# Shaping a minibinder against a bacterial restriction endonuclease

Target, a bacterial restriction endonuclease: MSESVLTKQAIERLSSDFEIKQEVIGHNAFYNKDVRIDLMLRAKPHLVQHGFINEWFGVECKWAEGVNGQTAKTTKAVWQAITYAQSTFNINGAISVPRFVAVLTPNLEPLIEQHISTLLQLSLYGCVARMYFYKDGNWGIKFASIYSRSGPSIGEYYVSKRQLPKYRAGSIA

Starting binder, 66 residues: GIDPRQVVRDLTAEFRAASPDEQEILVPEAAGIVSRLPVSPDDDELLRLLAELAEAIGEYHRRAAQ

Predicted complex (target, then binder):
């Protein structure tokens, strides 16, 4: 399986809930480099009515075959997401910084889940998250680091409309 | 100047040599240090070192949960 297949699956599963832009070009001023993010998402009205933010956010899709290589790829993906969260992108003719960036991976084993969570904690970068799919095809977004001044609160969750939290504030155990 | 690779190596070595009680304190301290490092996603060696630190912390968390 490749990252293009993962990206296609993500689009298929997410399009009922989000507006989606693919392969969006941006610029990171700190590194003075052009960047490209796999997906930009904006919640559709039914999610916003249930408390989802009404701003663009990014998703970086990463695929690693089996357990080997997943540690290296997910580690890189976390710092790619941090870089993108600090970058400007042209979205529908407007220049914006994404509200947050989530790392999406398939086939997550418990050890790789813990690895990503630890990296997010080590970064203390509240504008990055982990995105995942449940077995039933619903999605979730989890933040494990302290909220930055421009990002969501620590411990905040976004899940599919079936499991959306009713409010944004507070720690989730 | 500060070499971020050496900073991460030192954190990992300190963490692994520490007792579990010390490791509990070192996790948030390490996060404070790492969050201030200039980490490029193209710096493969630094990313490898960060992955090793995260593995050491993960091992501590698994043992602490027993």
């Amino acid at each position: 399986m490749s990252e293009s297949v993962l990206t296609k699956q993500a689009i298929e599963r997410l399009s009922s809930d989000f507006e989606i832009k693919q392969e969006v070009i941006g610029h990171n001023a700190f590194y003075n480099k052009d960047v490209r993010i796999d997906l930009m998402l904006r919640a559709k009205p039914h999610l916003v009515q249930h408390g989802f933010i009404n701003e663009w956010f990014g998703v970086e899709c990463k695929w690693a075959e089996g357990v080997n290589g997943q540690t290296a790829k997910t580690t890189k993906a976390v710092w790619q997401a941090i870089t993108y969260a600090q970058s400007t992108f042209n979205i529908n003719g407007a220049i914006s910084v994404p509200r947050f960036v989530a790392v999406l991976t398939p086939n997550l084993e418990p050890l790789i889940e813990q690895h990503i969570s630890t990296l997010l904690q080590l970064s203390l970068y509240g504008c990055v998250a982990r995105m995942y799919f449940y077995k039933d095809g619903n999605w979730g977004i989890k933040f494990a680091s302290i909220y930055s001044r421009s990002g969501p609160s620590i411990g905040e969750y976004y899940v599919s409309k079936r499991q959306l939290p009713k409010y944004r504030a507070g720690s989730i155990a | 100047g500060i070499d971020p690779r050496q900073v991460v190596r030192d954190l990992t070595a300190e963490f692994r040599a520490a007792s579990p009680d010390e490791q509990e304190i070192l996790v948030p301290e390490a996060a404070g240090i790492v969050s201030r490092l200039p980490v490029s996603p193209d710096d493969d060696e630094l990313l490898r070192l960060l992955a090793e630190l995260a593995e050491a912390i993960g091992e501590y968390h698994r043992r602490a949960a027993q």

The site is built around two helical stretches of the target. One carries Thr75, Lys76 and Trp79; the other carries Gln114, His115, Thr118 and Leu122, with Leu124 just beyond it. Phe30, Tyr31 and Lys33 lie to one side. The binder meets this surface with its second and third helices and the loop between them.

All structures and outcomes here are computed, and none comes from an experiment. Each step mutates the current lead, the best design so far, and is compared with it.

## The helical face of the binder

Step 1 changes binder Gly58 to Asn and Tyr60 to Trp. With both in place, predicted binding is stronger than for the starting design. Gly58, in helix 3, only grazes target Gln114, whereas Asn58 rests against Gln114 and Thr118 and hydrogen-bonds to the threonine. A small amide suits these polar neighbors and is the likelier source of the gain, since neither residue at 60 engages the target, but the mutations are not tested apart. Both are carried forward.

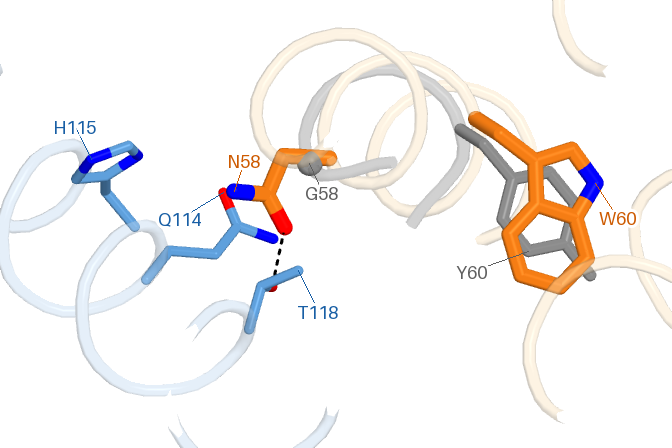
Gly58 to Asn and Tyr60 to Trp near target Gln114, His115 and Thr118, with old side chains gray, new ones orange and target residues blue. Here and below, any dashes link polar atoms that lie close in one sampled model; the text goes by what most predictions agree on, which may be fewer bonds.

Step 2 changes Ala51 to Leu, Leu53 to Glu, Asn58 to Leu and Arg62 to Val, all in helix 3. Provided these are present, the binder's hold is expected to loosen greatly. The model cannot place the variant reliably, so its contacts are unknown. Plausibly, it suffers from putting a charge beside target Leu122, adding bulk beside Thr75 and removing the side chains that hydrogen-bond to Thr118 and Gln114. The lead stays.

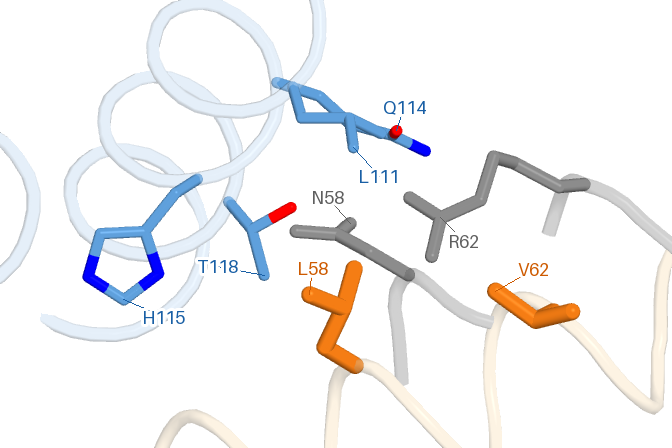
Asn58 to Leu and Arg62 to Val, with target Leu111, Gln114, His115 and Thr118.

Step 3 changes Ala30 to Val, Ala31 to Arg, Leu47 to Ala and Asn58 to Phe. By the model's reckoning, this variant is a far weaker binder than the current lead, and its position on the target is uncertain. In the lead, helix 2 touches target Leu122 lightly with Ala30 and sets Ala31 against Leu122 and Leu124, an unpromising spot for arginine. Alanine at 47 probably cannot span Thr75, Lys76 and Trp79 as leucine does. No single mutation can be blamed, and none is kept.

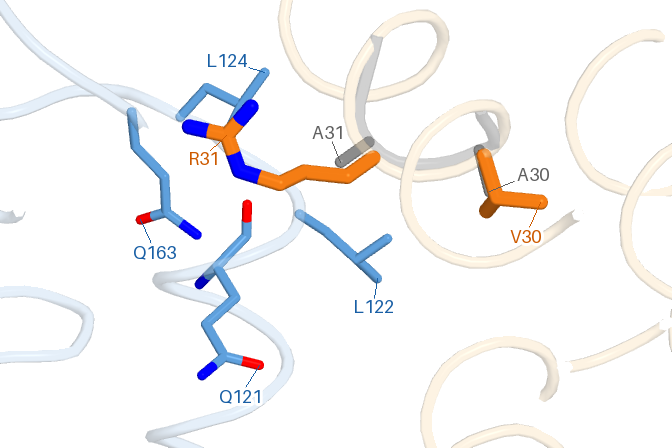
Ala31 to Arg and Ala30 to Val, overlaid on the earlier pose, with target Gln121, Leu122, Leu124 and Gln163.

## The loop beside target Tyr31 and Lys33

Step 4 changes binder Pro38 to Asn, Val39 to Glu, Leu47 to Phe and Ala51 to Glu. When these are introduced into the current lead, predicted binding declines sharply, and no dependable complex emerges. Val39 and Leu47 ordinarily lie against target Trp79, so a carboxylate and a bulky ring may both fit badly there. Losing Pro38 could also slacken the loop. The variant is dropped.

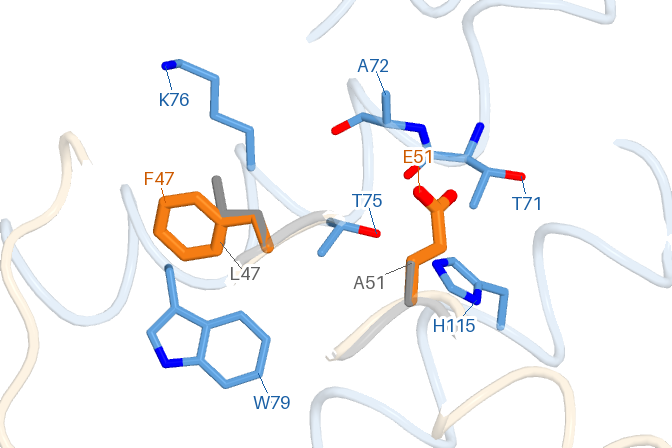
Leu47 to Phe and Ala51 to Glu, overlaid on the earlier pose, with target Thr71, Ala72, Thr75, Lys76, Trp79 and His115.

Step 5 changes Ser40 to Asp. Versus the current lead, this variant is probably the stronger binder. Like serine, the aspartate leans on target Tyr31 and makes a backbone hydrogen bond with it, but it also forms a salt bridge with target Lys33. Because this is the only mutation, the gain belongs to Asp40, most likely through that charge pairing. It joins the lead.

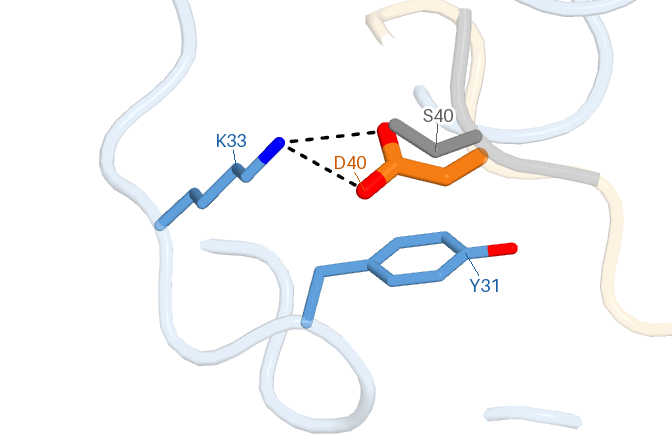
Ser40 to Asp, with target Tyr31 and Lys33.

Step 6 changes Asp40 to Gly. The variant's computed affinity is lower than that of the current lead. The backbone hydrogen bond to target Tyr31 survives, but the packing against it and the Lys33 salt bridge disappear, and binder Pro41 loses touch with Trp79. The side chain at 40 thus appears to contribute beyond the backbone, and Asp40 stays.

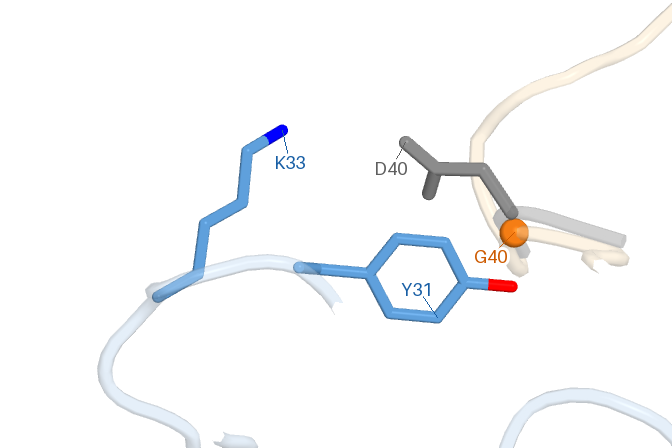
Asp40 to Gly, with target Tyr31 and Lys33.

Step 7 changes Leu37 to Tyr and Pro38 to Ser. With these in place, predicted binding is much weaker than for the current lead. Leu37 has no lasting contact, and Tyr37 merely brushes target Tyr31. Residue 38 moves from target Phe30 to Trp79, while binder Pro41 loses both Trp79 and its backbone hydrogen bond to Lys76. The loop seems to have shifted, perhaps for want of proline's rigidity. Neither mutation is kept.

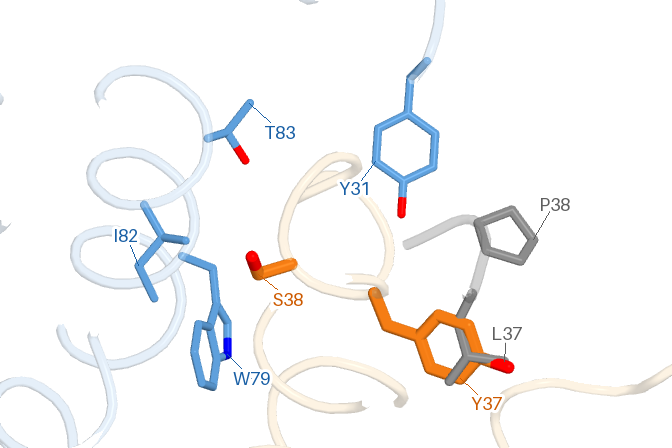
Pro38 to Ser and Leu37 to Tyr, with the old binder overlaid on the new pose, near target Tyr31, Trp79, Ile82 and Thr83.

## Around target Trp79 and Leu122

Step 8 changes Ser35 to Thr and Leu47 to Arg. Provided both are present, the modelled hold loosens greatly, leaving no trustworthy binding geometry. Ser35, in helix 2, normally sits against target Ser123 and Leu124, and threonine is a modest change. Arginine is the likelier culprit, since it replaces a hydrophobic contact with Trp79 and brings positive charge near target Lys76. The lead is unchanged.

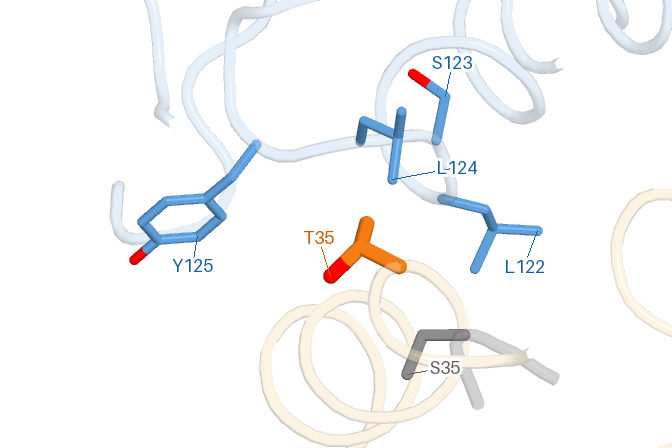
Ser35 to Thr, with target Leu122, Ser123, Leu124 and Tyr125.

Step 9 changes Val39 to Leu. By the model's reckoning, this is a far weaker binder than the current lead. Leucine keeps valine's backbone hydrogen bond to target Tyr31 and its contact with Trp79, but the neighbors move. Binder Val34 leaves Leu122 for Trp79, and Pro41 gains Tyr31 while losing its hydrogen bond to Lys76. The inference is that this space is fitted closely to valine, so even a slightly longer side chain disturbs the surroundings. Val39 stays.

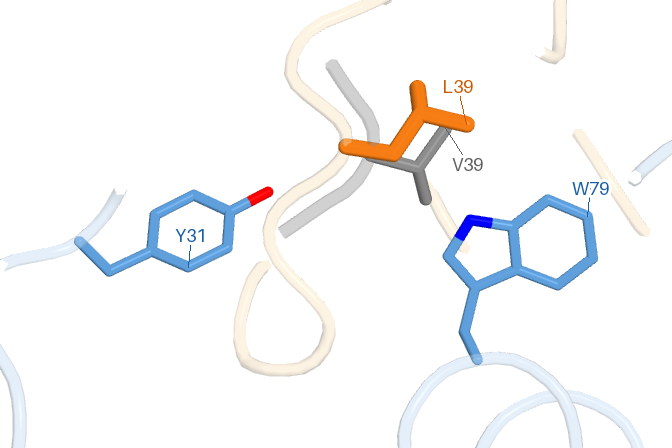
Val39 to Leu, with target Tyr31 and Trp79.

Step 10 changes Arg36 to Leu, Pro41 to Lys, Asp42 to Glu and Leu53 to Met. When these enter the current lead, predicted binding falls steeply. Lys41 still meets target Trp79 and Gln80 but lacks proline's Thr83 contact and backbone bond to Lys76. Glu42 pairs with Lys76 but no longer with Lys33. Met53 keeps Leu122, position 36 stays out of contact, and binder Val34 gains Trp79. The loop's losses offer the best explanation, and the variant is set aside.

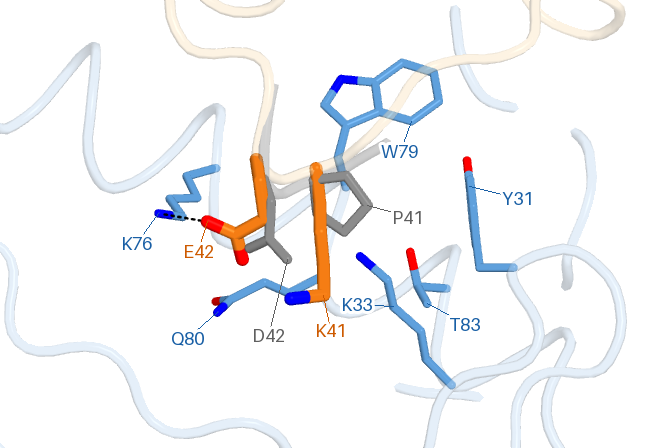
Pro41 to Lys and Asp42 to Glu, with target Tyr31, Lys33, Lys76, Trp79, Gln80 and Thr83.

Step 11 changes Val34 to Phe and Pro38 to His. Versus the current lead, this is probably much the weaker binder. The new rings keep the old partners, target Leu122 and Phe30 respectively, and binder Ala31 gains Tyr125. However, Ser35 loses Leu124, Leu47 loses Trp79 and Pro41 loses its bond to Lys76. The added bulk may be levering the binder out of position. The lead stands.

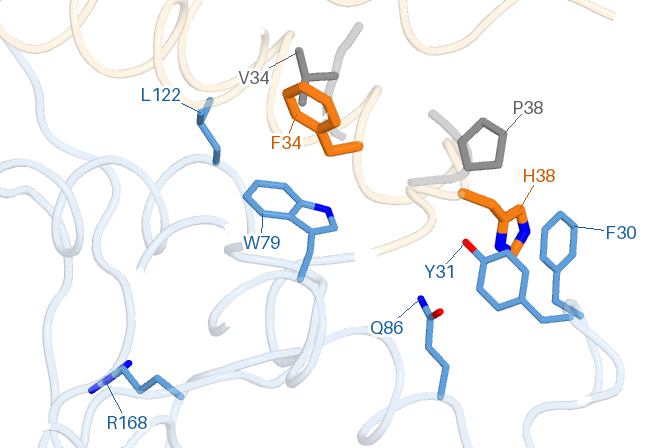
Pro38 to His and Val34 to Phe, with target Phe30, Tyr31, Trp79, Gln86, Leu122 and Arg168.

Step 12 changes Ser35 to Thr and Asp40 to Tyr. Affinity is predicted to be lower than that of the current lead. Thr35 keeps target Leu124 and hydrogen-bonds to the backbone of Ser123. Tyr40 lies against target Tyr31 but forfeits the backbone bond to it and the Lys33 salt bridge. Binder Pro38 also loses Phe30, Val39 its bond to Tyr31, and Pro41 its Trp79 contact. As with glycine, removing the aspartate probably costs the loop an anchor. Neither mutation is kept.

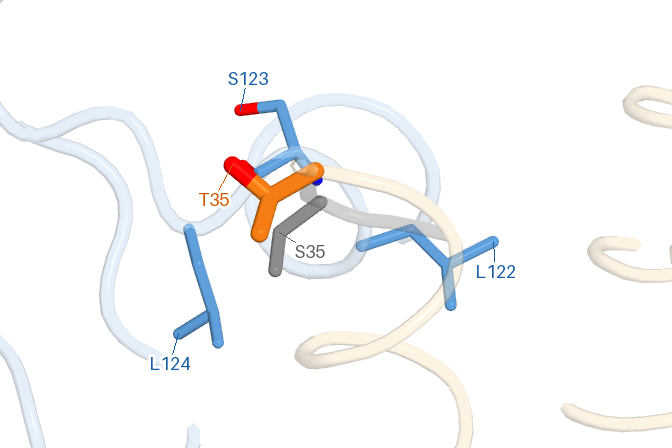
Ser35 to Thr, with target Leu122, Ser123 and Leu124.

Step 13 changes Ala31 to Gly, Pro41 to Tyr, Leu47 to Arg and Leu50 to Phe. With these in place, computed binding is far weaker than for the current lead, and the docking is unresolved. Pro41, Leu47 and Leu50 all touch target Trp79 in the lead, so much of its cover is altered at once. Glycine may also weaken helix 2 beside Leu122 and Leu124. The variant is discarded.

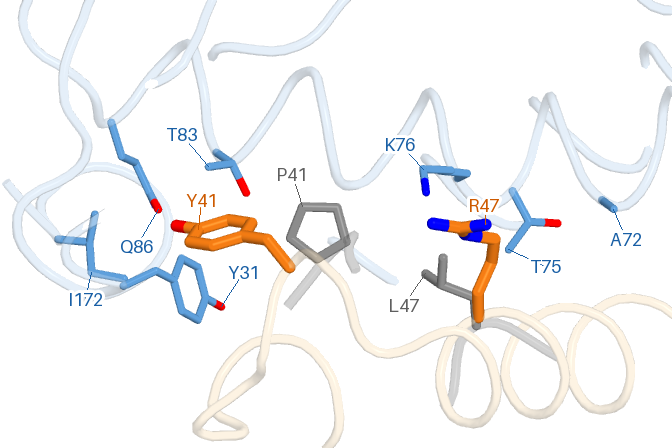
Pro41 to Tyr and Leu47 to Arg, overlaid on the earlier pose, with target Tyr31, Ala72, Thr75, Lys76, Thr83, Gln86 and Ile172.

Step 14 changes Ser35 to Phe, Arg36 to Trp, Pro38 to Tyr and Val39 to Gly. Provided these are present, the hold is expected to loosen greatly. The model settles on no convincing arrangement. Rings at 35 and 38 may crowd target Leu124 and Phe30, while glycine removes the side chain that meets Trp79. The lead is retained.

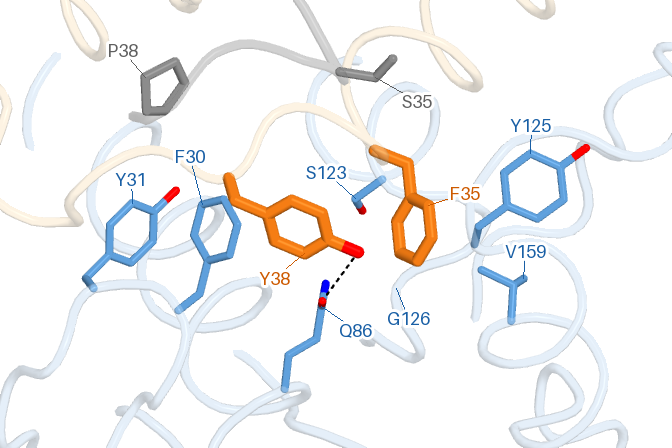
Ser35 to Phe and Pro38 to Tyr, with target Phe30, Tyr31, Gln86, Ser123, Tyr125, Gly126 and Val159.

## Helix 3 and the outer surface

Step 15 changes Ala64 to Arg. By the model's reckoning, this variant binds about as well as the current lead. Neither residue engages the target from this spot near the end of helix 3, so the new charge apparently finds no partner. Ala64 stays.

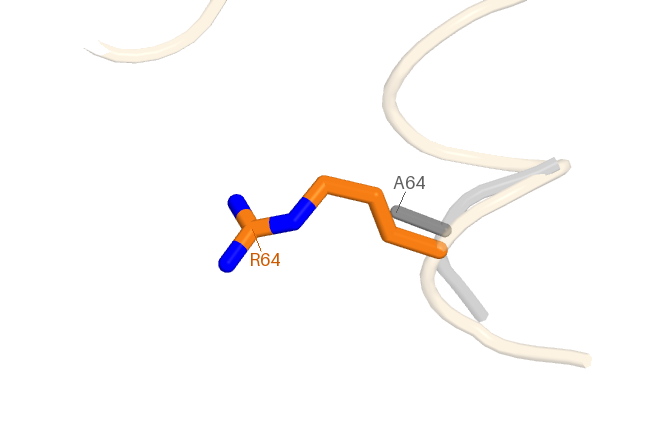
Ala64 to Arg, with no target residue near enough to be drawn.

Step 16 changes Val7 to Thr, Pro20 to Glu, Ala51 to Ser and His61 to Arg. When these are introduced, predicted binding improves on the current lead. Ser51 trades alanine's contact with target Thr75 for a hydrogen bond to His115. His61 only skims Gln114 and Thr118, whereas the longer Arg61 hydrogen-bonds to Thr118 and Gln121. Positions 7 and 20, in helices 1 and 2, remain out of contact. The new polar bonds are the likely cause, though no mutation is isolated. All are carried forward.

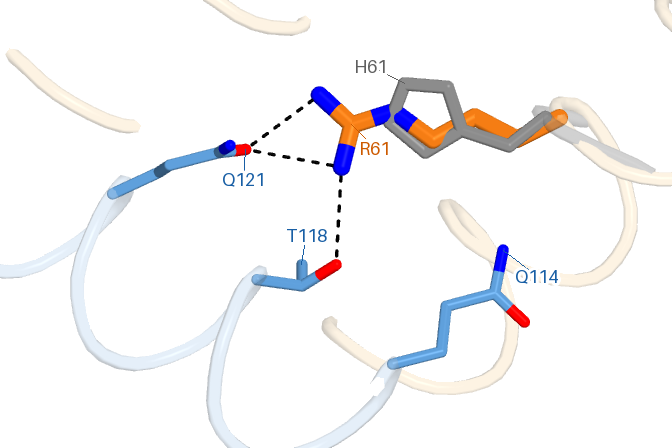
His61 to Arg, with target Gln114, Thr118 and Gln121.

## The interface as a whole

The best design comes from step 16 and includes the mutations of steps 1 and 5. It is predicted to bind far better than the starting design, with a confidently modelled interface.

Its sequence: GIDPRQTVRDLTAEFRAASEDEQEILVPEAAGIVSRLPVDPDDDELLRLLSELAEAINEWRRRAAQ

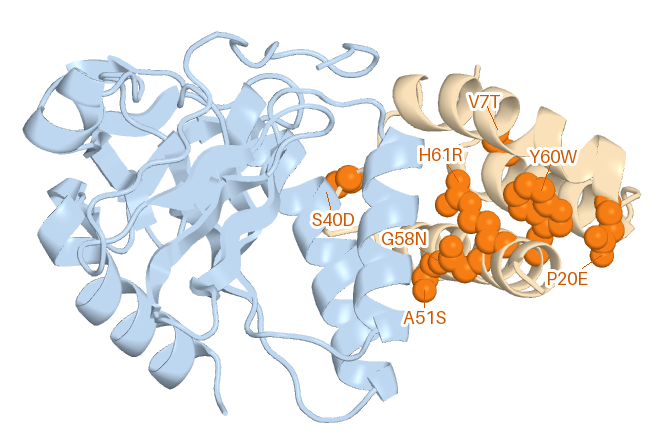
The final complex, with the target pale blue, the binder pale orange and side chains that differ from the start as orange spheres.

The predictions favor a closely fitted hydrophobic center. Binder Val39, Pro41, Leu47 and Leu50 cover target Trp79, while Ala31, Val34, Leu53, Ala54 and Ile57 gather around Leu122 and its neighbors. Variants that add bulk or charge here fare badly. Most carry several mutations, but Val39 to Leu alone shows how little room there may be.

At the edges, the predictions favor polar side chains with specific partners. Asp40 pairs with target Lys33, the best-supported single gain, and Asp42 pairs with Lys33 and Lys76. Along helix 3, Ser51, Asn58, Arg61 and Arg62 supply hydrogen bonds to the target's Gln114, His115, Thr118 and Gln121. On this evidence, a design should keep the loop's prolines and aspartates, and avoid arginine at 47, large rings near the end of helix 2, and any enlargement of Val39.